Student: The target is a PilZ domain-containing protein from Spirochaetota: MSEHRMEPRNQGYAKTIMDSRPGYLRNLTEEGCKIVTVSALPYSIGEILTFQILPDETSGLDRMTVTAELRWEKKDGPYFVYGFLISNFASENDREIYFKLVTQYNRA

The starting antibody Fv is: VH: QVQLVQSGAELKKPGASVKLSCKASGYGFTNSYISWVKQATGQGLEWIGEIYVGNGKTYYNEKFKGRATLTADKSTSTAYMELRSLRSEDSAVYFCARWIDGPDVEIWGTGTTVTVSS VL: DIQMTQSPSSLSASVGDRVTITCKASDHIDDELAWYQQKPGQAPRLLISGANARHTGVPSRFSGSGTGKDYTLTISSLQPEDFATYYCQQEYKVPFTFGGGTKVEIK

The two are predicted to dock like this:
């Protein structure tokens, strides 16, 4: 028992929407996130995407729009998992909302 | 753009110490593990250890524990590896790598050459 | 420590060949397996993480598979730029050990 990278990351309850395609936010930090979908996304690794994150209603946070690079993809059983490195936010306000969401997720 | 910039080449005598630096760009440095990897000329890769920047906790390959010290400076987004009591077999290229928690992305530096000779 | 036994240590192949490289872990590593490509004078380049997750800039001819202790990197149709040394690394338990490497050479 020595998985030091290991502490289960907070599993926040936020959704994502990319071109009307839903996803679920799994782990996030200031630098990026993982997104899980039930259907494969039609994007190529390396592509830069703009999409919305919709925090759970109990968060008290509005949706925000991020721009991120798709860095990797993986099939995990019936699900598809994607790693996104955030490069920009639609506005300073969106950046502030995202960072608040990160804080709530990590309870640091 | 996320990058790691490593310090320049070092020429050292046996018995000396060296402190290598690895500077990260961008925000979120505290959400990173910074690892260090040795590669002697013509040889494979050997993991030295890593530091979690957020809490400063370090993990070492026992082969290097006692001679290697990993630190990080949040204010400058820079990680360091100090290697003491150098000997000729420490001559190698030393890479740093950043694992970015969240997106689970890994970025490598270009390496620092350390030469230990009499 | 978890040992990573990588095979073969070297191989010769022609452009267009299907190449497979294997790594066996001495203990279960829960798919925490990375594959790297390295050319002389360069840093390692991450190809695959988590056993099968392909990363930015890596051509689709590269794929990873395996679970438990046995993992494989496959290059479906070898290209001239693929002649390099390949390493696996387990990222499950400290120390995060590398395999010994596989040098892929042109025949």
């Amino acid at each position: 028992m020595s998985e030091h990278r290991m502490e289960p990351r907070n599993q926040g309850y936020a959704k994502t929407i990319m071109d009307s395609r839903p996803g679920y936010l799994r782990n996030l930090t200031e630098e990026g996130c993982k997104i899980v979908t039930v259907s494969a996304l039609p994007y190529s690794i390396g592509e830069i995407l703009t999409f919305q994150i919709l925090p759970d209603e109990t968060s008290g946070l509005d949706r925000m729009t991020v721009t991120a690079e798709l860095r990797w993809e993986k099939k995990d059983g019936p699900y598809f998992v994607y790693g996104f490195l955030i490069s920009n936010f639609a506005s300073e306000n969106d950046r502030e909302i995202y960072f608040k969401l990160v804080t709530q997720y990590n309870r640091a | 753009q996320v990058q790691l910039v490593q310090s320049g080449a070092e020429l050292k005598k046996p018995g000396a110490s060296v402190k290598l630096s690895c500077k990260a760009s961008g925000y979120g440095f505290t959400n990173s593990y910074i690892s260090w990897v040795k590669q002697a000329t013509g040889q494979g890769l050997e993991w030295i250890g890593e530091i979690y920047v957020g809490n400063g906790k370090t993990y070492y390959n026992e082969k290097f524990k006692g001679r290697a010290t990993l630190t990080a400076d949040k204010s400058t987004s820079t990680a360091y590896m100090e290697l003491r009591s150098l000997r000729s077999e420490d001559s190698a290229v030393y890479f740093c790598a950043r694992w970015i928690d969240g997106p689970d992305v890994e970025i490598w530096g270009t390496g620092t050459t350390v030469t230990v000779s009499s | 420590d978890i040992q990573m036994t990588q095979s073969p240590s070297s191989l010769s192949a022609s452009v267009g060949d299907r190449v497979t490289i294997t790594c066996k872990a001495s203990d279960h590593i829960d798919d925490e397996l990375a594959w790297y490509q390295q050319k002389p004078g360069q840093a390692p380049r991450l190809l695959i993480s988590g056993a099968n997750a392909r990363h930015t800039g890596v051509p689709s001819r590269f794929s990873g598979s395996g679970t438990g202790k046995d993992y494989t990197l496959t290059i479906s149709s070898l290209q001239p730029e693929d002649f390099a040394t390949y390493y696996c690394q387990q990222e499950y338990k400290v120390p995060f050990t590398f395999g010994g490497g596989t040098k892929v050479e042109i025949k």

Where do they meet?

Tutor: Numbering each chain sequentially, the heavy-chain loops cover the target's H4, R5 and T29 to K34, while light-chain CDR-L2 lies along its L70 to K74 strand. All structures and outcomes here are predictions, not measurements.

Student: Does N to Y at light-chain position 52 strengthen binding?

Tutor: No, predicted binding gets much weaker. N52 only grazes target E73 to K75, and the variant has no reliable pose. The ring may not fit.

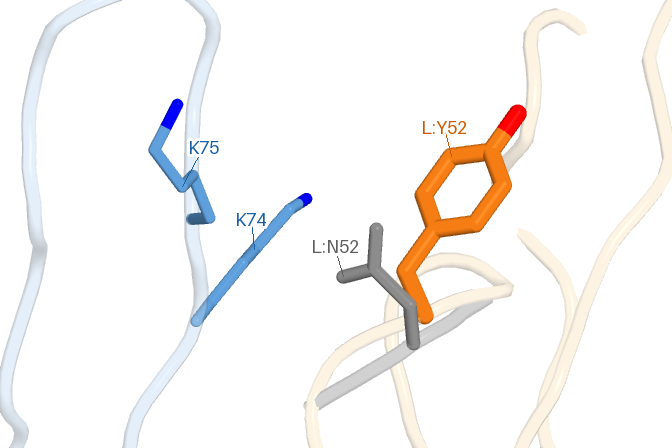
N to Y at light-chain position 52 near target K74 and K75, with the old side chain gray, the new orange and the target blue. These views use one predicted model apiece and draw its polar contacts as dashes; the text goes by what most predictions agree on, which may be fewer bonds.

Student: Would you expect P to E at heavy-chain position 103 to loosen the hold?

Tutor: Yes, it loosens in the model. In CDR-H3, proline rests on target E31, G32 and L85. Glutamate forms a salt bridge with target R71 instead, but the pose shifts and other contacts with T29 and E31 disappear.

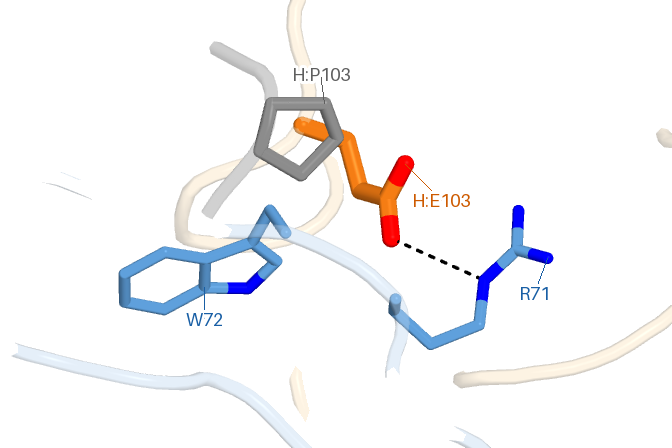
P to E at heavy-chain position 103, with target R71 and W72.

Student: Would G to I at heavy-chain position 28 bind less well than the template, our best design so far?

Tutor: No, about as well, by prediction. This CDR-H1 glycine brushes target E30 and E31, and isoleucine finds no lasting contact.

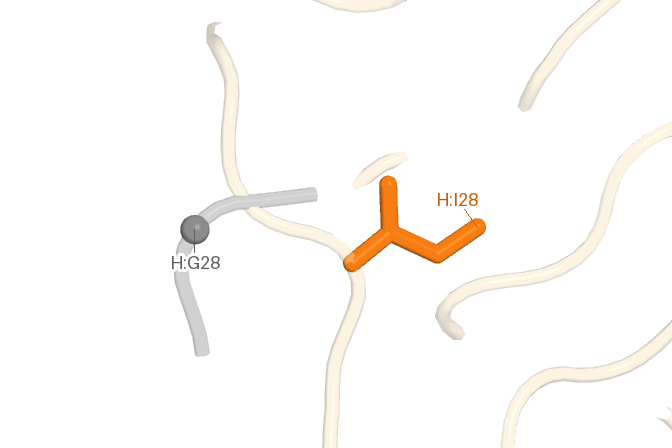
G to I at heavy-chain position 28, with no target residue close enough to draw.

Student: With W to F at heavy-chain position 99, would the binder lose grip?

Tutor: Yes, its predicted grip loosens. Both rings lie against target R5, but heavy-chain P103 and D104 lose contacts. The larger ring may help brace CDR-H3.

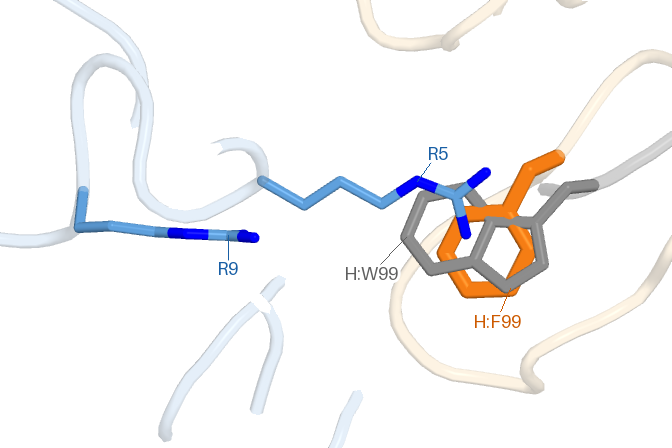
W to F at heavy-chain position 99, with target R5 and R9.

Student: Is binding weaker or stronger with Y to T at heavy-chain position 59?

Tutor: Probably neither; the predictions are roughly equal. Threonine gives up tyrosine's packing on target H4, while new CDR-H1 contacts with target E31 and F89 may compensate.

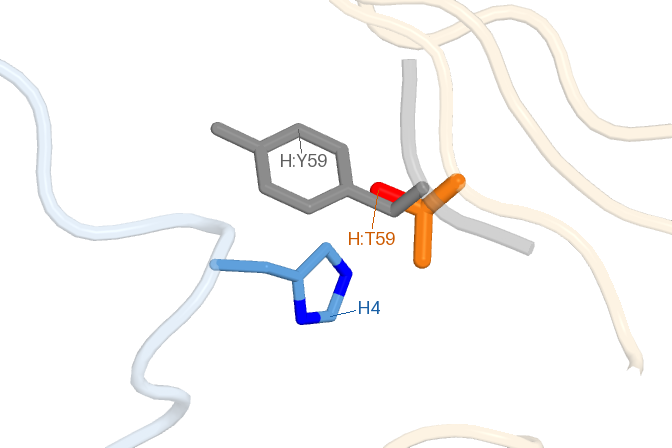
Y to T at heavy-chain position 59, with target H4.

Student: Does F to W at light-chain position 96 strengthen binding?

Tutor: No, computed binding weakens. Tryptophan keeps this CDR-L3 contact with target H4 and adds R5, but hydrogen bonds to target R71 and W72 vanish elsewhere. Its bulk may nudge the binder out of place.

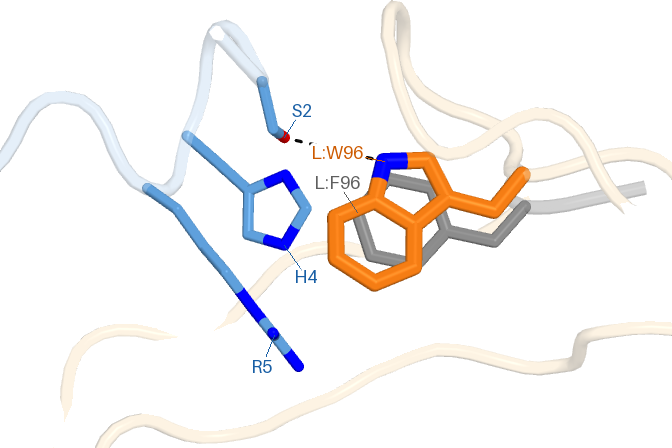
F to W at light-chain position 96, with target S2, H4 and R5.

Student: Would you expect E to Y at heavy-chain position 50, R to K at heavy-chain position 98 and T to N at light-chain position 56 to loosen the hold?

Tutor: Yes, the predicted hold loosens greatly, with no dependable pose. In the template, heavy-chain E50 and R98 form salt bridges with target R5 and E31 respectively, and light-chain T56 hydrogen-bonds to target L70 and R71. No single mutation can be blamed.

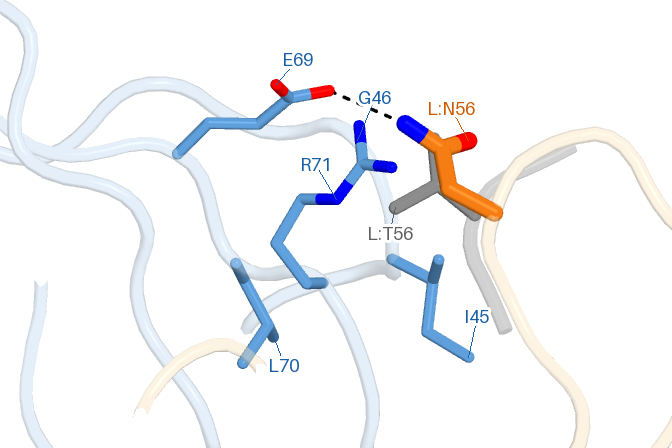
T to N at light-chain position 56, with target I45, L70 and R71.

Student: Would a design with light-chain mutations N to W at position 52, H to D at position 55 and T to E at position 56 bind less well?

Tutor: Yes, far less well in the model, which settles on no pose. Light-chain H55 packing on target W72 and T56 bonding to the strand are both at stake, but these CDR-L2 effects cannot be separated.

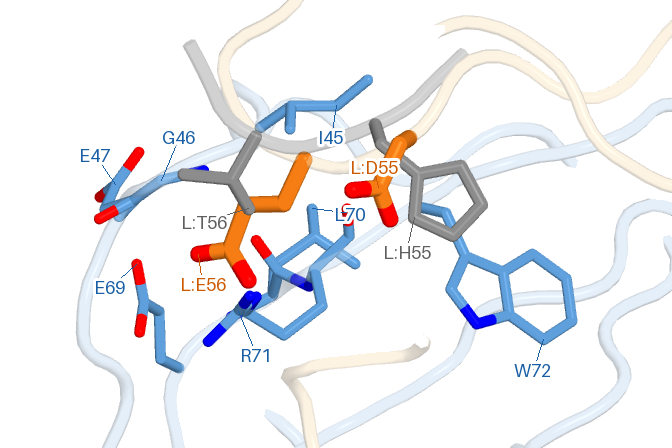
H to D at light-chain position 55 and T to E at position 56, with target L70, R71 and W72.

Student: With Y to L at heavy-chain position 33, would it lose grip?

Tutor: Yes, a large loss is predicted, and the pose becomes uncertain. Tyrosine lies against target H4 and R5 and hydrogen-bonds to the H4 backbone. Leucine offers neither a flat ring nor a hydroxyl.

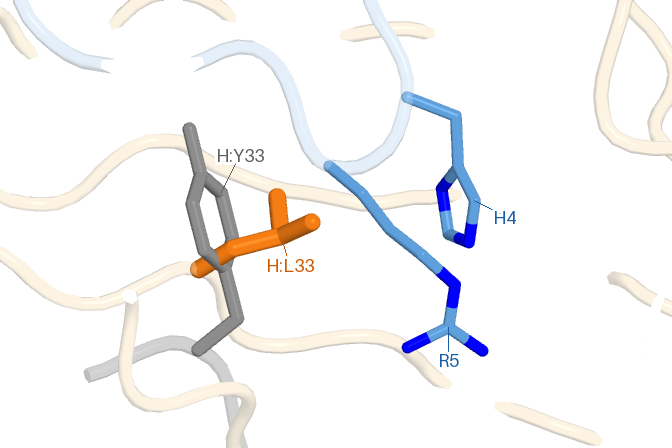
Y to L at heavy-chain position 33, with target H4 and R5.

Student: Weaker or stronger with G to Y at heavy-chain position 102?

Tutor: Much weaker, the model suggests, with no credible pose. Glycine sits close to target N27 to T29 and G32 to K34, probably leaving no room for a ring.

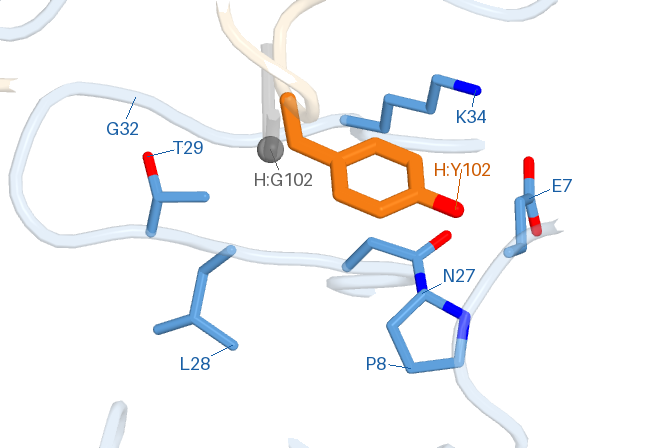
G to Y at heavy-chain position 102, with target N27, T29, G32 and K34.

Student: Does N to D at heavy-chain position 31 strengthen binding?

Tutor: No, predicted binding falls sharply, and no reliable pose emerges. Asparagine rests on target T29. Aspartate is similar in size, but target E30 and E31 plausibly repel its charge.

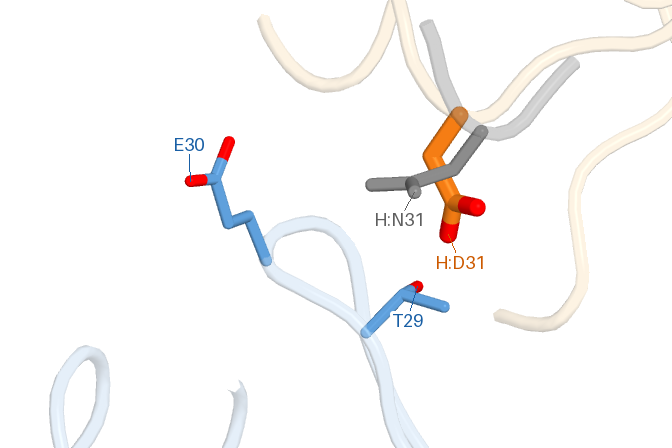
N to D at heavy-chain position 31, with target T29 and E30.

Student: Would you expect G to Y at heavy-chain position 28 to loosen the hold?

Tutor: No, it tightens the predicted hold and becomes the template. Tyrosine packs against target E30 and E31, which glycine only skims, and heavy-chain N31 gains a hydrogen bond to E30. That bond also appears with isoleucine, so the ring's reach seems the likelier explanation.

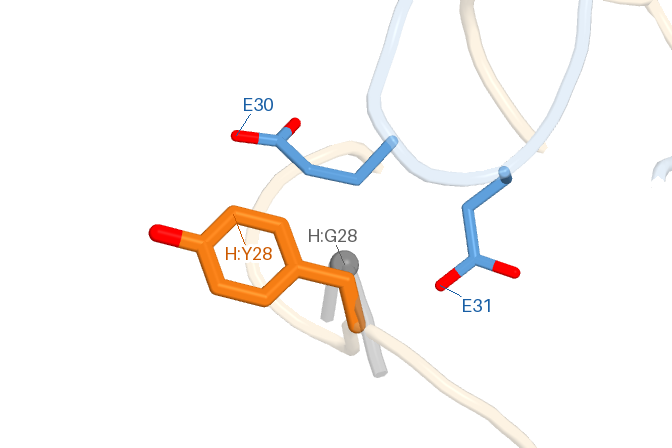
G to Y at heavy-chain position 28, with target E30 and E31.

Student: Would K to Y at light-chain position 93 bind less well than this template?

Tutor: No, about as well in the model. Tyrosine packs on target E3, which lysine hardly touches, but that brings no clear benefit, so lysine stays.

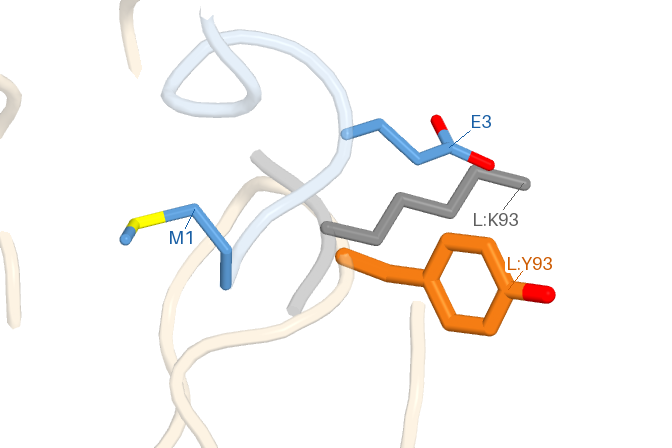
K to Y at light-chain position 93, with target M1 and E3.

Student: With G to K at heavy-chain position 54, R to Y at light-chain position 54 and F to Q at light-chain position 96, would it lose grip?

Tutor: No, its predicted grip tightens, and all three mutations enter the template. Heavy-chain position 54 makes no stable contact either way. Light-chain Y54 keeps the backbone hydrogen bond to target E73 but loses the salt bridge and I45 packing. Light-chain Q96 only grazes target H4, which light-chain V94 now covers. These contacts do not explain the gain or single out a mutation.

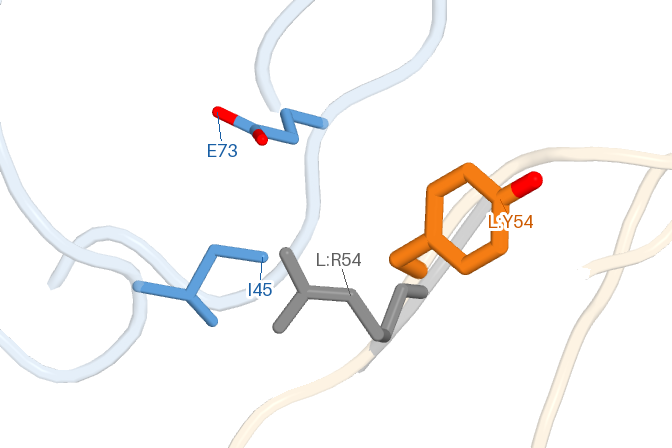
R to Y at light-chain position 54, with target I45 and E73.

Student: Weaker or stronger with F to Y at heavy-chain position 29, Y to F at heavy-chain position 33 and Y to T at light-chain position 92?

Tutor: Weaker, most likely, going by the prediction. Heavy-chain position 29 still just brushes target E31. Heavy-chain F33 packs on target H4 and R5 but loses tyrosine's hydrogen bond to the R5 backbone. Light-chain T92 loses packing and a backbone bond with target E3. Either loss could matter.

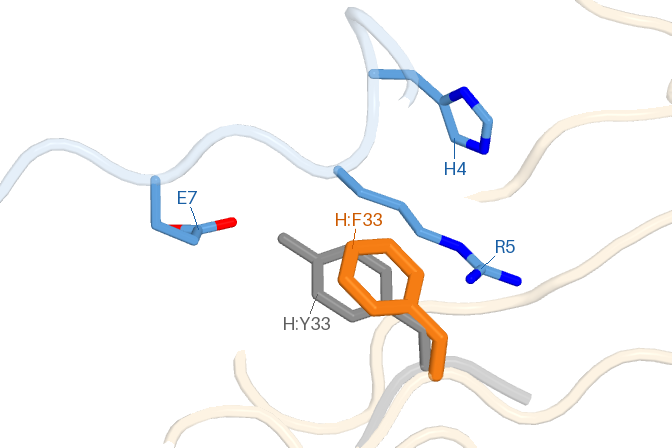
Y to F at heavy-chain position 33, with target H4, R5 and E7.

Student: Do heavy-chain mutations Y to S at position 28, N to D at position 55 and P to I at position 103 strengthen binding?

Tutor: No, computed binding gets far weaker. Serine trades packing on target E31 for a backbone bond, aspartate loses a faint contact with target E7, and isoleucine touches target C33 instead of L85. Heavy-chain N31 and D101 also lose contacts with target T29. The cause remains unassigned.

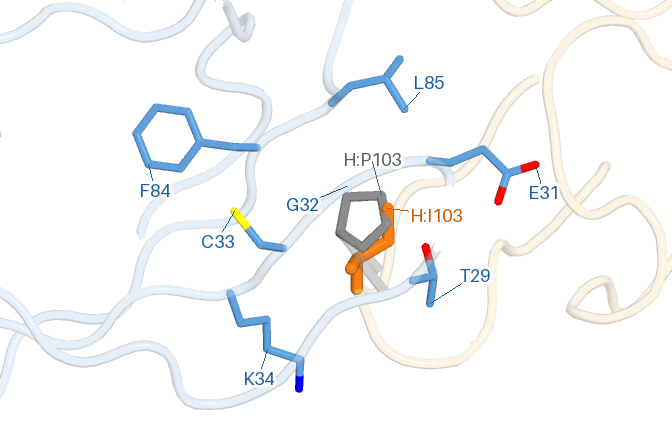
P to I at heavy-chain position 103, with target E31, G32, C33 and L85.

Student: Would you expect G to A at heavy-chain position 102 to loosen the hold?

Tutor: Yes, greatly, in the prediction. Glycine's backbone hydrogen-bonds to target N27. Alanine packs on target N27, L28 and C33 and bonds to T29, which heavy-chain D101 releases. As with tyrosine, the loop apparently cannot accommodate a side chain without cost.

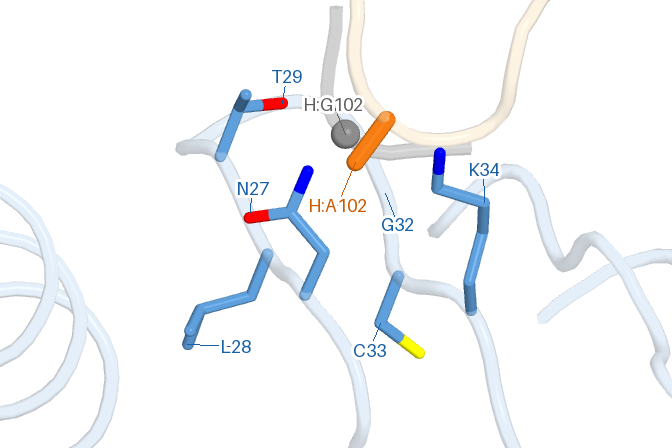
G to A at heavy-chain position 102, with target N27, L28, T29 and C33.

Student: Would D to V at heavy-chain position 101 bind less well than the template?

Tutor: No, it is predicted to bind better, and it is kept. Valine gives up the salt bridge with target R9, packs on P8 and retains the backbone bond to T29. Heavy-chain Y27 also gains contacts with target E30, I86 and F89. A nonpolar group may be easier to bury here than a charge.

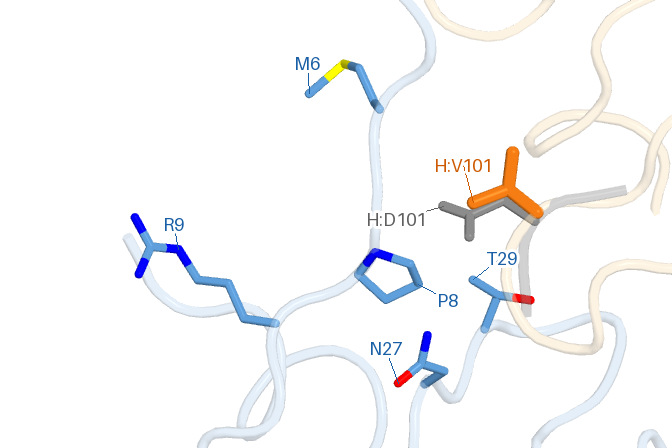
D to V at heavy-chain position 101, with target P8, R9 and T29.

Student: Which design is best overall?

Tutor: That one, with heavy-chain Y28, K54 and V101 and light-chain Y54 and Q96. Its modelled interface is confident, and it is predicted to bind far better than the start: VH: QVQLVQSGAELKKPGASVKLSCKASGYYFTNSYISWVKQATGQGLEWIGEIYVKNGKTYYNEKFKGRATLTADKSTSTAYMELRSLRSEDSAVYFCARWIVGPDVEIWGTGTTVTVSS VL: DIQMTQSPSSLSASVGDRVTITCKASDHIDDELAWYQQKPGQAPRLLISGANAYHTGVPSRFSGSGTGKDYTLTISSLQPEDFATYYCQQEYKVPQTFGGGTKVEIK

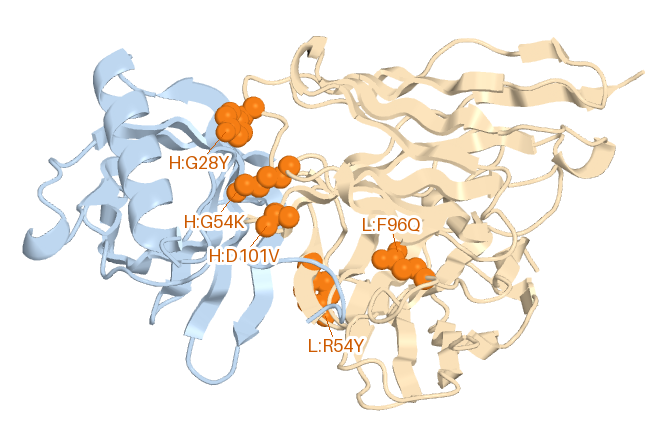
The final complex, with the target pale blue, the binder pale orange and the changed side chains as orange spheres.

Student: What does this target want from a binder?

Tutor: Around target H4 and R5, the predictions favor heavy-chain Y33 and W99, with heavy-chain E50 supplying a salt bridge. Along target T29 to E31, they favor a tyrosine at heavy-chain position 28 and neutral asparagine at 31. In CDR-H3, they favor nonpolar V101 against target P8, glycine at 102 and proline at 103, with D104 pairing with target K34. Light-chain Y54 and T56 hold the target's R71 to E73 strand through backbone hydrogen bonds.

They argue against any side chain at heavy-chain position 102, negative charge at heavy-chain positions 31 and 103, bulky rings at light-chain position 52 and tryptophan at light-chain position 96. A new contact seems to help only when the surrounding loops can still sit well against the target.